# Designing a minibinder against an Enterococcus MerR family regulator

The target is a MerR family transcriptional regulator from Enterococcus.

Target sequence: MKTKLKVSEMARLARINPRTLHYYDEIGLFQPNSKDENGYRYYSLDQLLDLGLILSLKELSMPLKEIQTALQGDAETMRNLLEAKRQTIDEKIQQLTNIKKIIERKAADLRLAAEKKKKNFPLHLEGTAGGIFLP

Starting minibinder: PSSKEELLEDLERLIEIADEIEGEEDYDEIEEFIKLTAKISKYKELSDKDTSELLDIAGIFLEYGVDDPEIKEQSIKNLRELLEKVKQ

In silico complex, binder last:
Amino acid sequence: MKTKLKVSEMARLARINPRTLHYYDEIGLFQPNSKDENGYRYYSLDQLLDLGLILSLKELSMPLKEIQTALQGDAETMRNLLEAKRQTIDEKIQQLTNIKKIIERKAADLRLAAEKKKKNFPLHLEGTAGGIFLP
Amino acid sequence: PSSKEELLEDLERLIEIADEIEGEEDYDEIEEFIKLTAKISKYKELSDKDTSELLDIAGIFLEYGVDDPEIKEQSIKNLRELLEKVKQ
């Protein structure tokens, strides 16, 4: 791949701020493919896959130093780490699914309670002062 | 000044810079914050656990705290707590 990407272009593709790429370069976590004579950073499109892995591990709350160590390790160590994190994700998905069901049931109960109050003592929301807005 | 004294001075300076940053347009301050974080991360007087914590706090601040006052305040609080741990 011969495409050179500026910091802003790489950041846009990865959906992160350009300053995060500057930070990753400075701490040695993710460095540009090249720098020009003025110090401007350039990335290759192939590096987007490496950045995507870093960002995925960060989303799993892996400390940046652990990510850095894993990237420096061999493929077997990385593979074992990813499998363990995948299992953690599966557990989180189940937990979040259960929480979602609890929230859905509570919201339904509150809606039914509000409908009963509306039926017995109707509210004219269009005529109520101020409406309902978040500031 | 000793290496630990320099570490503590740099951490205090880092907190000052974080407080000065009010938005993404503060390019010079953001660049200084990034470079100082990298410098602090290399002090041998800083434990591996504290180094990892520093890098994570700085990452959250740079990604979110520059534009979000609540995250900025929490990031600064976390840096102050780290500073106090290192002083011990």
């Amino acid at each position: 791949m011969k495409t050179k990407l500026k910091v802003s272009e790489m950041a846009r593709l990865a959906r992160i701020n350009p300053r995060t790429l500057h930070y990753y370069d400075e701490i040695g976590l993710f460095q540009p493919n090249s720098k020009d004579e003025n110090g401007y950073r350039y990335y290759s499109l192939d590096q987007l896959l490496d950045l995507g892995l870093i960002l995925s591990l960060k989303e799993l709350s892996m400390p940046l130093k652990e990510i850095q160590t894993a990237l420096q390790g061999d493929a077997e160590t990385m593979r074992n780490l990813l499998e363990a994190k995948r299992q953690t994700i599966d557990e989180k998905i189940q937990q979040l699914t259960n929480i979602k069901k609890i929230i859905e049931r509570k919201a339904a109960d509150l809606r039914l309670a509000a409908e009963k109050k509306k039926k017995n003592f109707p509210l004219h929301l269009e005529g109520t002062a101020g409406g309902i807005f978040l500031p | 000044p000793s290496s630990k004294e320099e570490l503590l001075e740099d951490l205090e300076r880092l907190i000052e810079i974080a407080d000065e940053i009010e938005g993404e347009e503060d390019y010079d301050e953001i660049e200084e914050f990034i470079k100082l974080t990298a410098k602090i991360s290399k002090y041998k007087e800083l434990s591996d656990k504290d180094t990892s914590e520093l890098l994570d706090i700085a990452g959250i601040f740079l990604e979110y705290g520059v534009d979000d006052p609540e995250i900025k305040e929490q990031s600064i609080k976390n840096l102050r707590e780290l500073l106090e741990k290192v002083k011990q």

All structures and effects on binding described here are a prediction model's estimates, presumably reasonable but not measured.

## Helix 3 and the target's Tyr23

With the starting binder as the baseline, the first design changes Ala58 to Ile. This alanine, in the binder's helix 3, rests against the target's Tyr23. The design is predicted to bind much more weakly, and the model can no longer place it reliably on the target. The space beside the tyrosine ring is probably too tight for isoleucine.

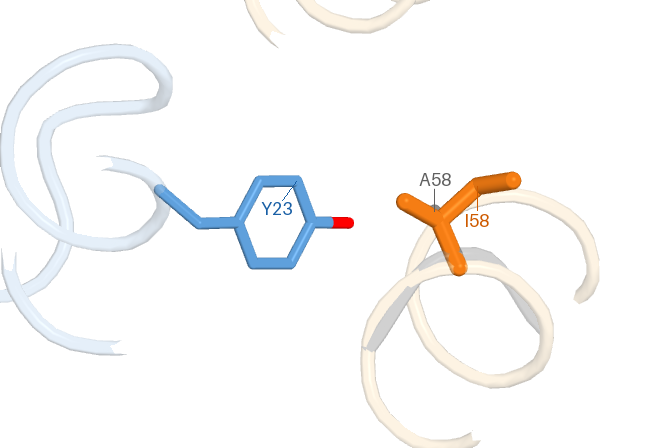
Ala58 to Ile beside the target's Tyr23, with the old side chain gray, the new one orange and target residues blue. Here and below, any dashes link polar atoms that lie close in one sampled model; the text counts only contacts that most of the models share.

Farther along helix 3, the next replacement is Glu63 to Tyr. The glutamate hydrogen-bonds to the target's Thr20 and, through its backbone, to the target's Asn17 and Arg19. Predicted binding is far weaker, with no dependable docking arrangement. A bulky ring may fit poorly among these polar partners.

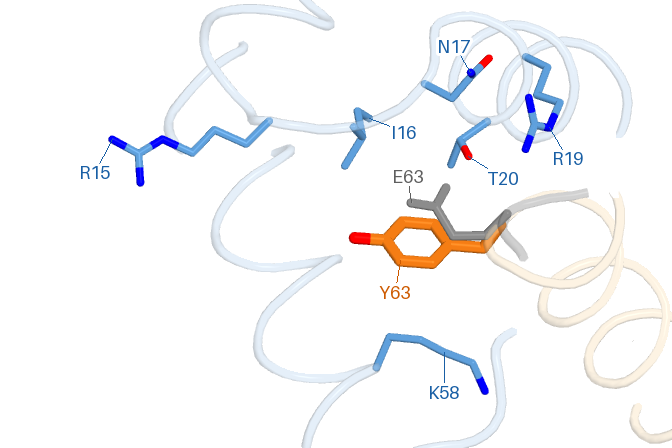
Glu63 to Tyr, with the target's Asn17, Arg19, Thr20 and Lys58.

The neighboring position is changed from Leu62 to Phe. Leucine lies against the target's Tyr23, and its backbone hydrogen-bonds to the target's Arg19. This design is also predicted to bind much more weakly. Its position on the target becomes uncertain, which suggests that a rigid ring cannot stand in for leucine, although both are hydrophobic.

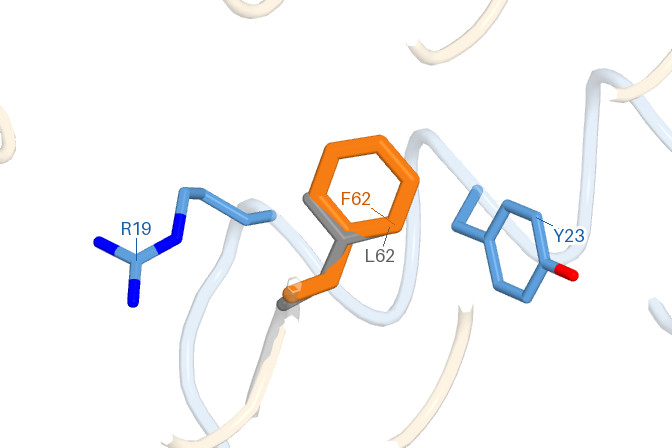
Leu62 to Phe, with the target's Arg19 and Tyr23.

Two helix 3 replacements come together in Leu55 to Val and Gly59 to Val. Leu55 touches the target's Ile27 and makes a backbone hydrogen bond to the target's Tyr23, which Gly59 only grazes. The pair is predicted to bind far more weakly, and no trustworthy complex emerges. Valine branches close to the backbone and suits helices less well than leucine. It could lose reach at 55 or crowd the target at 59, but the two effects cannot be separated.

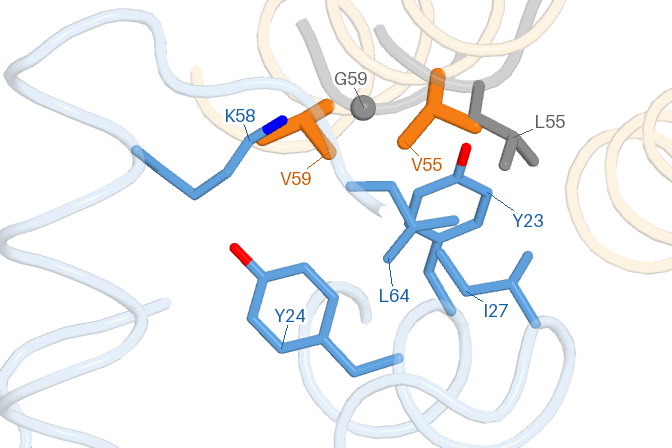
Leu55 to Val and Gly59 to Val, with the target's Tyr23, Tyr24, Ile27, Lys58 and Leu64.

## The periphery and the contact face of helices 2 and 3

The next design combines Asp10 to Glu in helix 1 with Tyr27 to Glu in helix 2. Neither original residue keeps up a contact with the target. The result is predicted to bind more tightly and becomes the baseline, so both replacements carry forward. Neither glutamate engages the target, and the binder's Glu63 even loses its backbone hydrogen bond to the target's Asn17. The contacts do not explain the gain, nor can either replacement alone be credited.

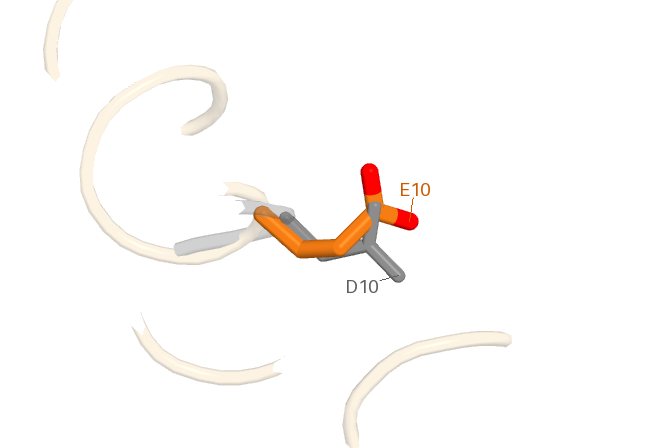
Asp10 to Glu, with no target residue near enough to be drawn.

Asp56 to Glu in helix 3 is paired with Pro69 to Asp in helix 4. Asp56 sits against the target's Pro63 and hydrogen-bonds to the backbone of the target's Leu64, while Pro69 has no lasting target contact. The design is predicted to bind more weakly than the baseline. Glu56 keeps both interactions and Asp69 adds none, so the cause is unclear. The longer side chain might be strained, or losing proline might alter helix 4.

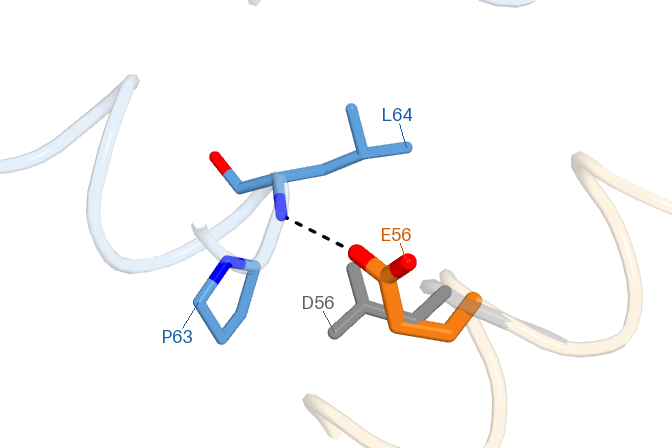
Asp56 to Glu, with the target's Pro63 and Leu64.

Another design joins Glu24 to Arg, in a binder loop, with Glu63 to Tyr. In the current baseline, Glu24 forms a salt bridge with the target's Arg19, and Glu63 forms one with the target's Lys58. Much weaker binding is predicted, and the model settles on no convincing complex. Both acidic partners are gone, and Arg24 could repel the target's arginine. Tyr63 was already damaging alone, however, so the cost of Arg24 remains unknown.

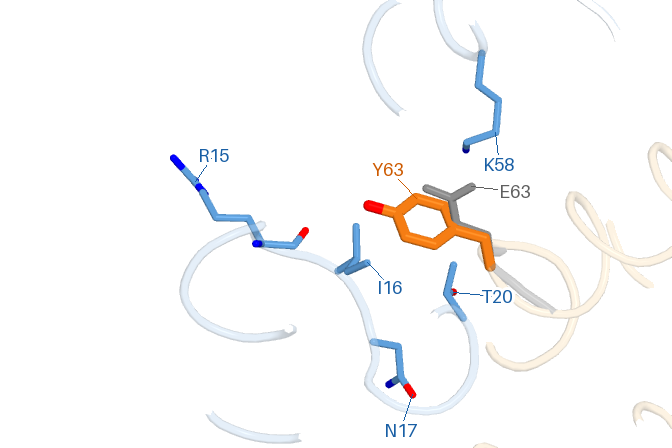
Glu63 to Tyr, laid onto the earlier design's pose, with the target's Asn17, Thr20 and Lys58.

In helix 2, Ile34 to Arg accompanies Ala38 to Val. Ile34 nestles against the target's His22, Tyr23 and Glu26, and Ala38 also meets that glutamate. This combination is predicted to bind much more weakly. Both new residues keep those partners, but the binder's Leu55 loses touch with the target's Ile27. A long, charged side chain in a partly aromatic site may shift the helices, though valine could contribute.

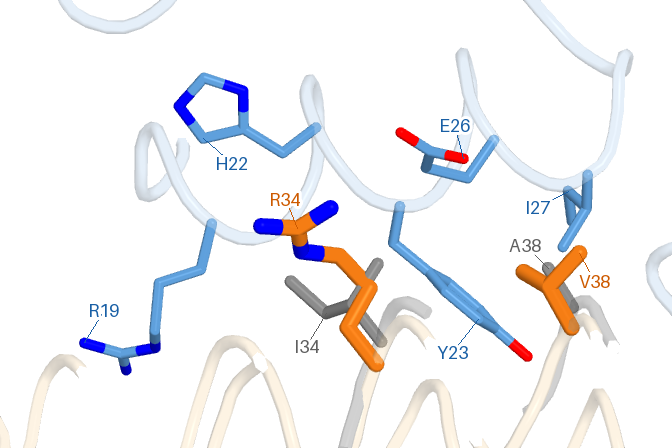
Ile34 to Arg and Ala38 to Val, with the target's His22, Tyr23, Glu26 and Ile27.

Back in helix 3, Leu62 to Tyr replaces the residue that touches the target's Tyr23 and bonds through its backbone to the target's Arg19. The design is predicted to bind far more weakly, and its placement is unreliable. Phenylalanine behaved the same way, so the shared ring is a likelier obstacle than the hydroxyl group.

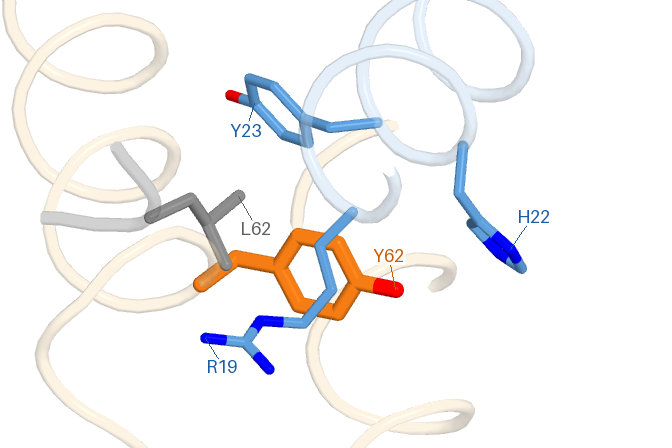
Leu62 to Tyr, with the target's Arg19, His22 and Tyr23.

Leu55 to Phe and Asp56 to Asn alter adjacent residues. The leucine contacts the target's Tyr23 and Ile27, and the aspartate contacts the target's Pro63 and Leu64. Again the prediction is for much weaker binding, without a well-defined complex. Phenylalanine may be too bulky, or neutral asparagine may accept the backbone hydrogen bond less well. Either could account for the loss.

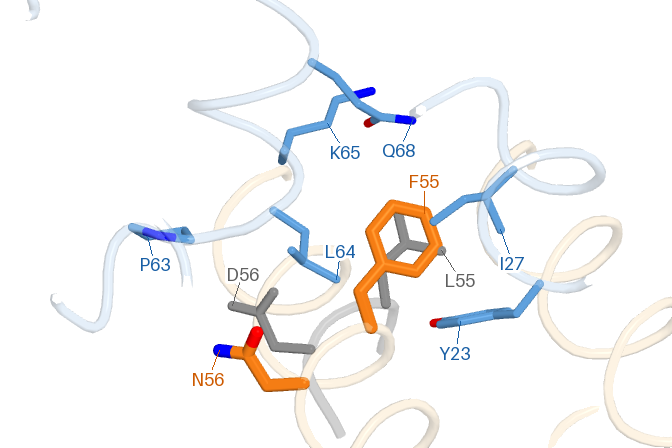
Leu55 to Phe and Asp56 to Asn, with the target's Tyr23, Ile27, Pro63 and Leu64.

## Helix 3 from Asp56 to Asp67

Val66 to Trp enlarges a binder residue that leans on the target's Arg19. This design is predicted to bind more weakly. Tryptophan still touches the arginine, and the binder's Lys35 gains a contact with the target's Glu26, but the binder's Asp67 loses its salt bridge to Arg19. The large ring plausibly disturbs that charge pair.

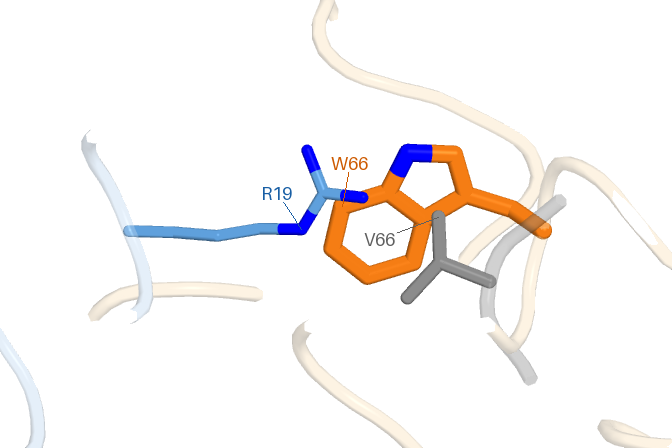
Val66 to Trp beside the target's Arg19.

Glu63 to Phe replaces the salt-bridge partner of the target's Lys58. Predicted binding weakens greatly, and the model cannot dock the design with any certainty. As with tyrosine, an uncharged ring seems unable to serve where a flexible acid meets polar and positive groups.

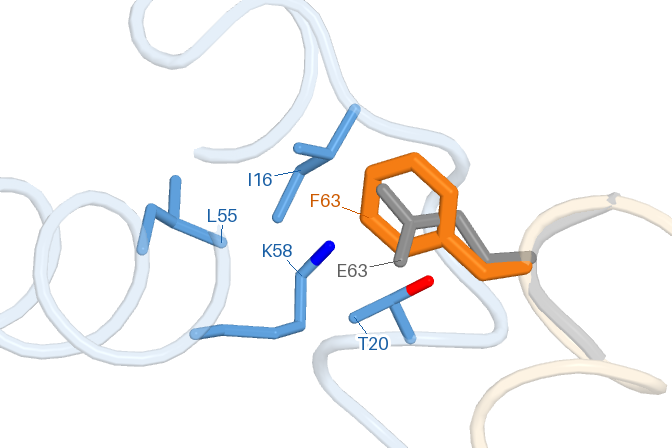
Glu63 to Phe, with the target's Ile16, Thr20, Leu55 and Lys58.

Next, Ala58 to Val is combined with Asp67 to Arg. The alanine touches the target's Tyr23, and the aspartate pairs with the target's Arg19. Together they are predicted to bind more weakly. Val58 stays against the tyrosine, apparently fitting better than isoleucine, whereas Arg67 only brushes Arg19. Losing the salt bridge is a likely cause, although valine may share responsibility.

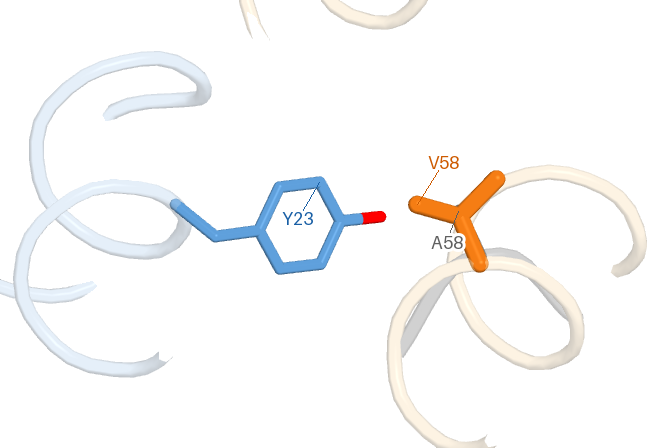
Ala58 to Val beside the target's Tyr23.

Gly59 to Asp adds a side chain where the binder only skims the target's Tyr23. The design is predicted to bind more tightly and takes over as the baseline. Asp59 hydrogen-bonds to the target's Tyr24, forms a salt bridge with its Lys58, and lies against both that lysine and its Leu64. The binder's Glu63 also regains its backbone bond to the target's Asn17 and settles against that residue. Aspartate appears to fill an empty space with a charge that suits its neighbors, something the earlier valine could not offer.

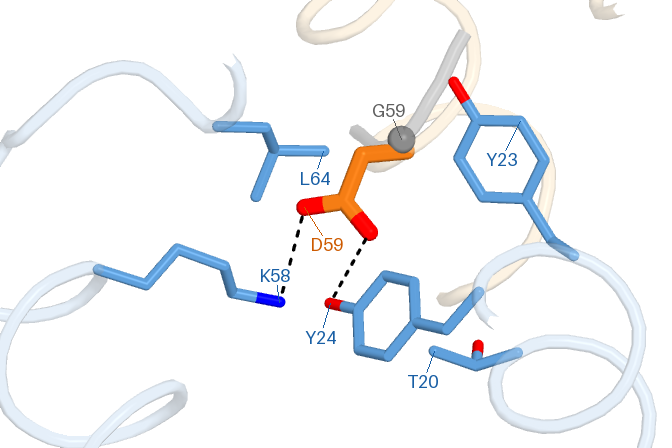
Gly59 to Asp, with the target's Tyr23, Tyr24, Lys58 and Leu64.

On this baseline, Asp56 to Val replaces the residue that meets the target's Pro63 and the backbone of its Leu64. Binding is predicted to be much weaker. Valine hardly reaches either residue, and the binder's Glu63 loses several interactions with the target's Asn17 and Arg19. Valine's side chain cannot accept a hydrogen bond, so losing this anchor may loosen the helix farther along.

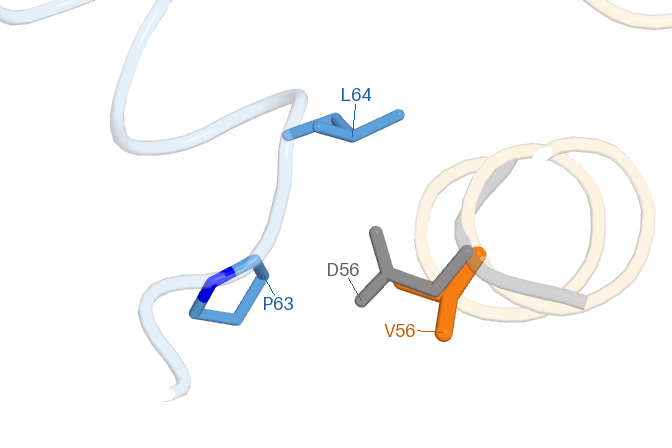
Asp56 to Val, with the target's Pro63 and Leu64.

## Helix 2 and the outer positions

Ala38 to Arg lengthens a helix 2 residue that touches the target's Glu26. The design is predicted to bind about as tightly as the baseline, which stays unchanged. Arginine keeps the contact and adds a hydrogen bond to the glutamate's backbone, but forms no salt bridge. The cost of immobilizing a flexible side chain may offset the new bond.

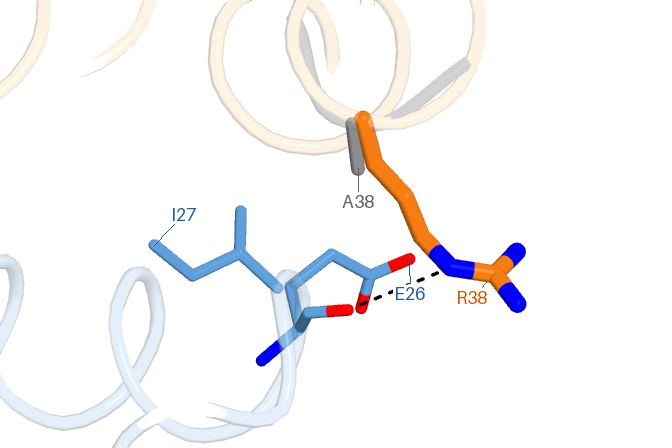
Ala38 to Arg, with the target's Glu26 and Ile27.

Arg13 to Glu in helix 1 comes with Glu31 to Asp in helix 2. Arg13 has no regular target partner, while Glu31 touches and hydrogen-bonds to the target's His22. Predicted binding is essentially unchanged, and neither replacement is kept. Glu13 makes no persistent contact, and the shorter Asp31 loses hold of the histidine. That interaction seems to contribute little, unless Glu13 compensates.

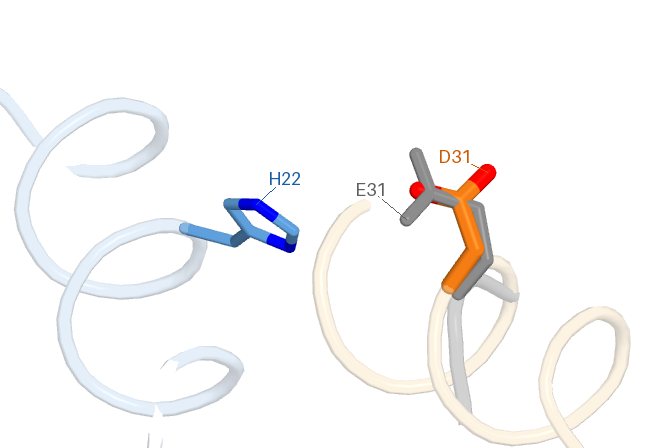
Glu31 to Asp beside the target's His22.

Arg13 to Glu is also paired with Leu83 to Ala in helix 4. Neither original residue is in sustained contact with the target. This design is predicted to bind about as well as the baseline and is not adopted. The new residues also stay out of the interface, which probably explains the lack of effect.

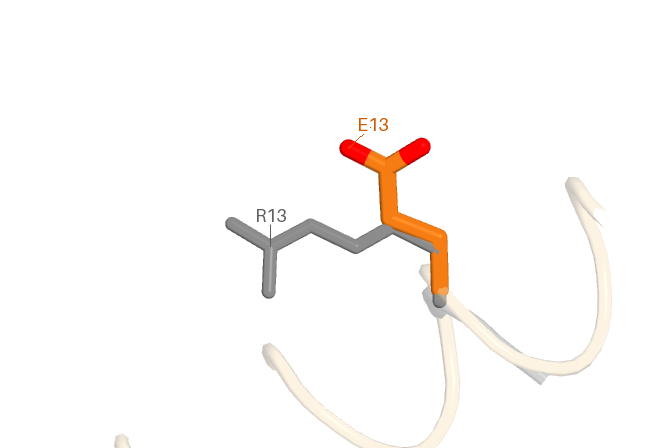
Arg13 to Glu, with no target residue close enough to appear.

## The interface as a whole

The best design carries Asp10 to Glu, Tyr27 to Glu and Gly59 to Asp. It is predicted to bind much more tightly than the starting binder, and its interface is modelled with confidence.

Final minibinder: PSSKEELLEELERLIEIADEIEGEEDEDEIEEFIKLTAKISKYKELSDKDTSELLDIADIFLEYGVDDPEIKEQSIKNLRELLEKVKQ

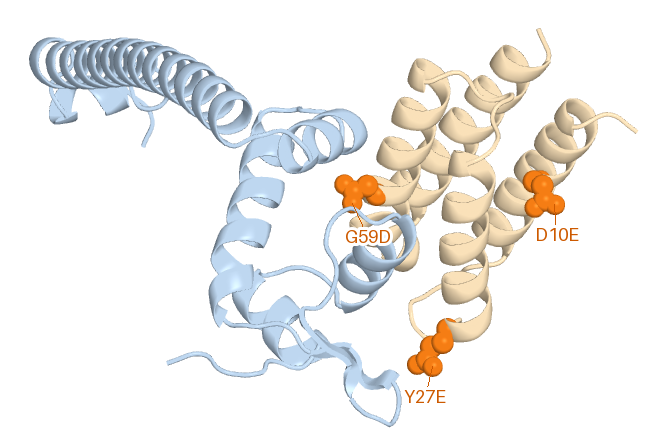
The final complex, with the target pale blue, the binder pale orange and the side chains that differ from the start as orange spheres.

The predictions favor compact, nonpolar binder residues around the target's Tyr23 and Ile27. Ala58 should stay small, and Leu62 should not become aromatic. Ile34 and Leu55 are also worth keeping, although they were replaced only alongside other residues.

Around this patch, the predictions favor well-placed acids. The binder's Asp59 engages the target's Tyr24 and Lys58, Asp56 holds the backbone of the target's Leu64, and Glu63 bonds to the target's Asn17 and Thr20. The binder's Glu24 and Asp67 pair with the target's Arg19, beside which Val66 is preferred to tryptophan. Binder positions 13, 31, 38 and 83 appear more forgiving, and the glutamates at 10 and 27 help as a pair for reasons the contacts do not reveal.

The changes to avoid are large rings on the contact face of helix 3, nonpolar substitutes for Asp56 or Glu63 and, less certainly, positive charges facing the target's Arg19.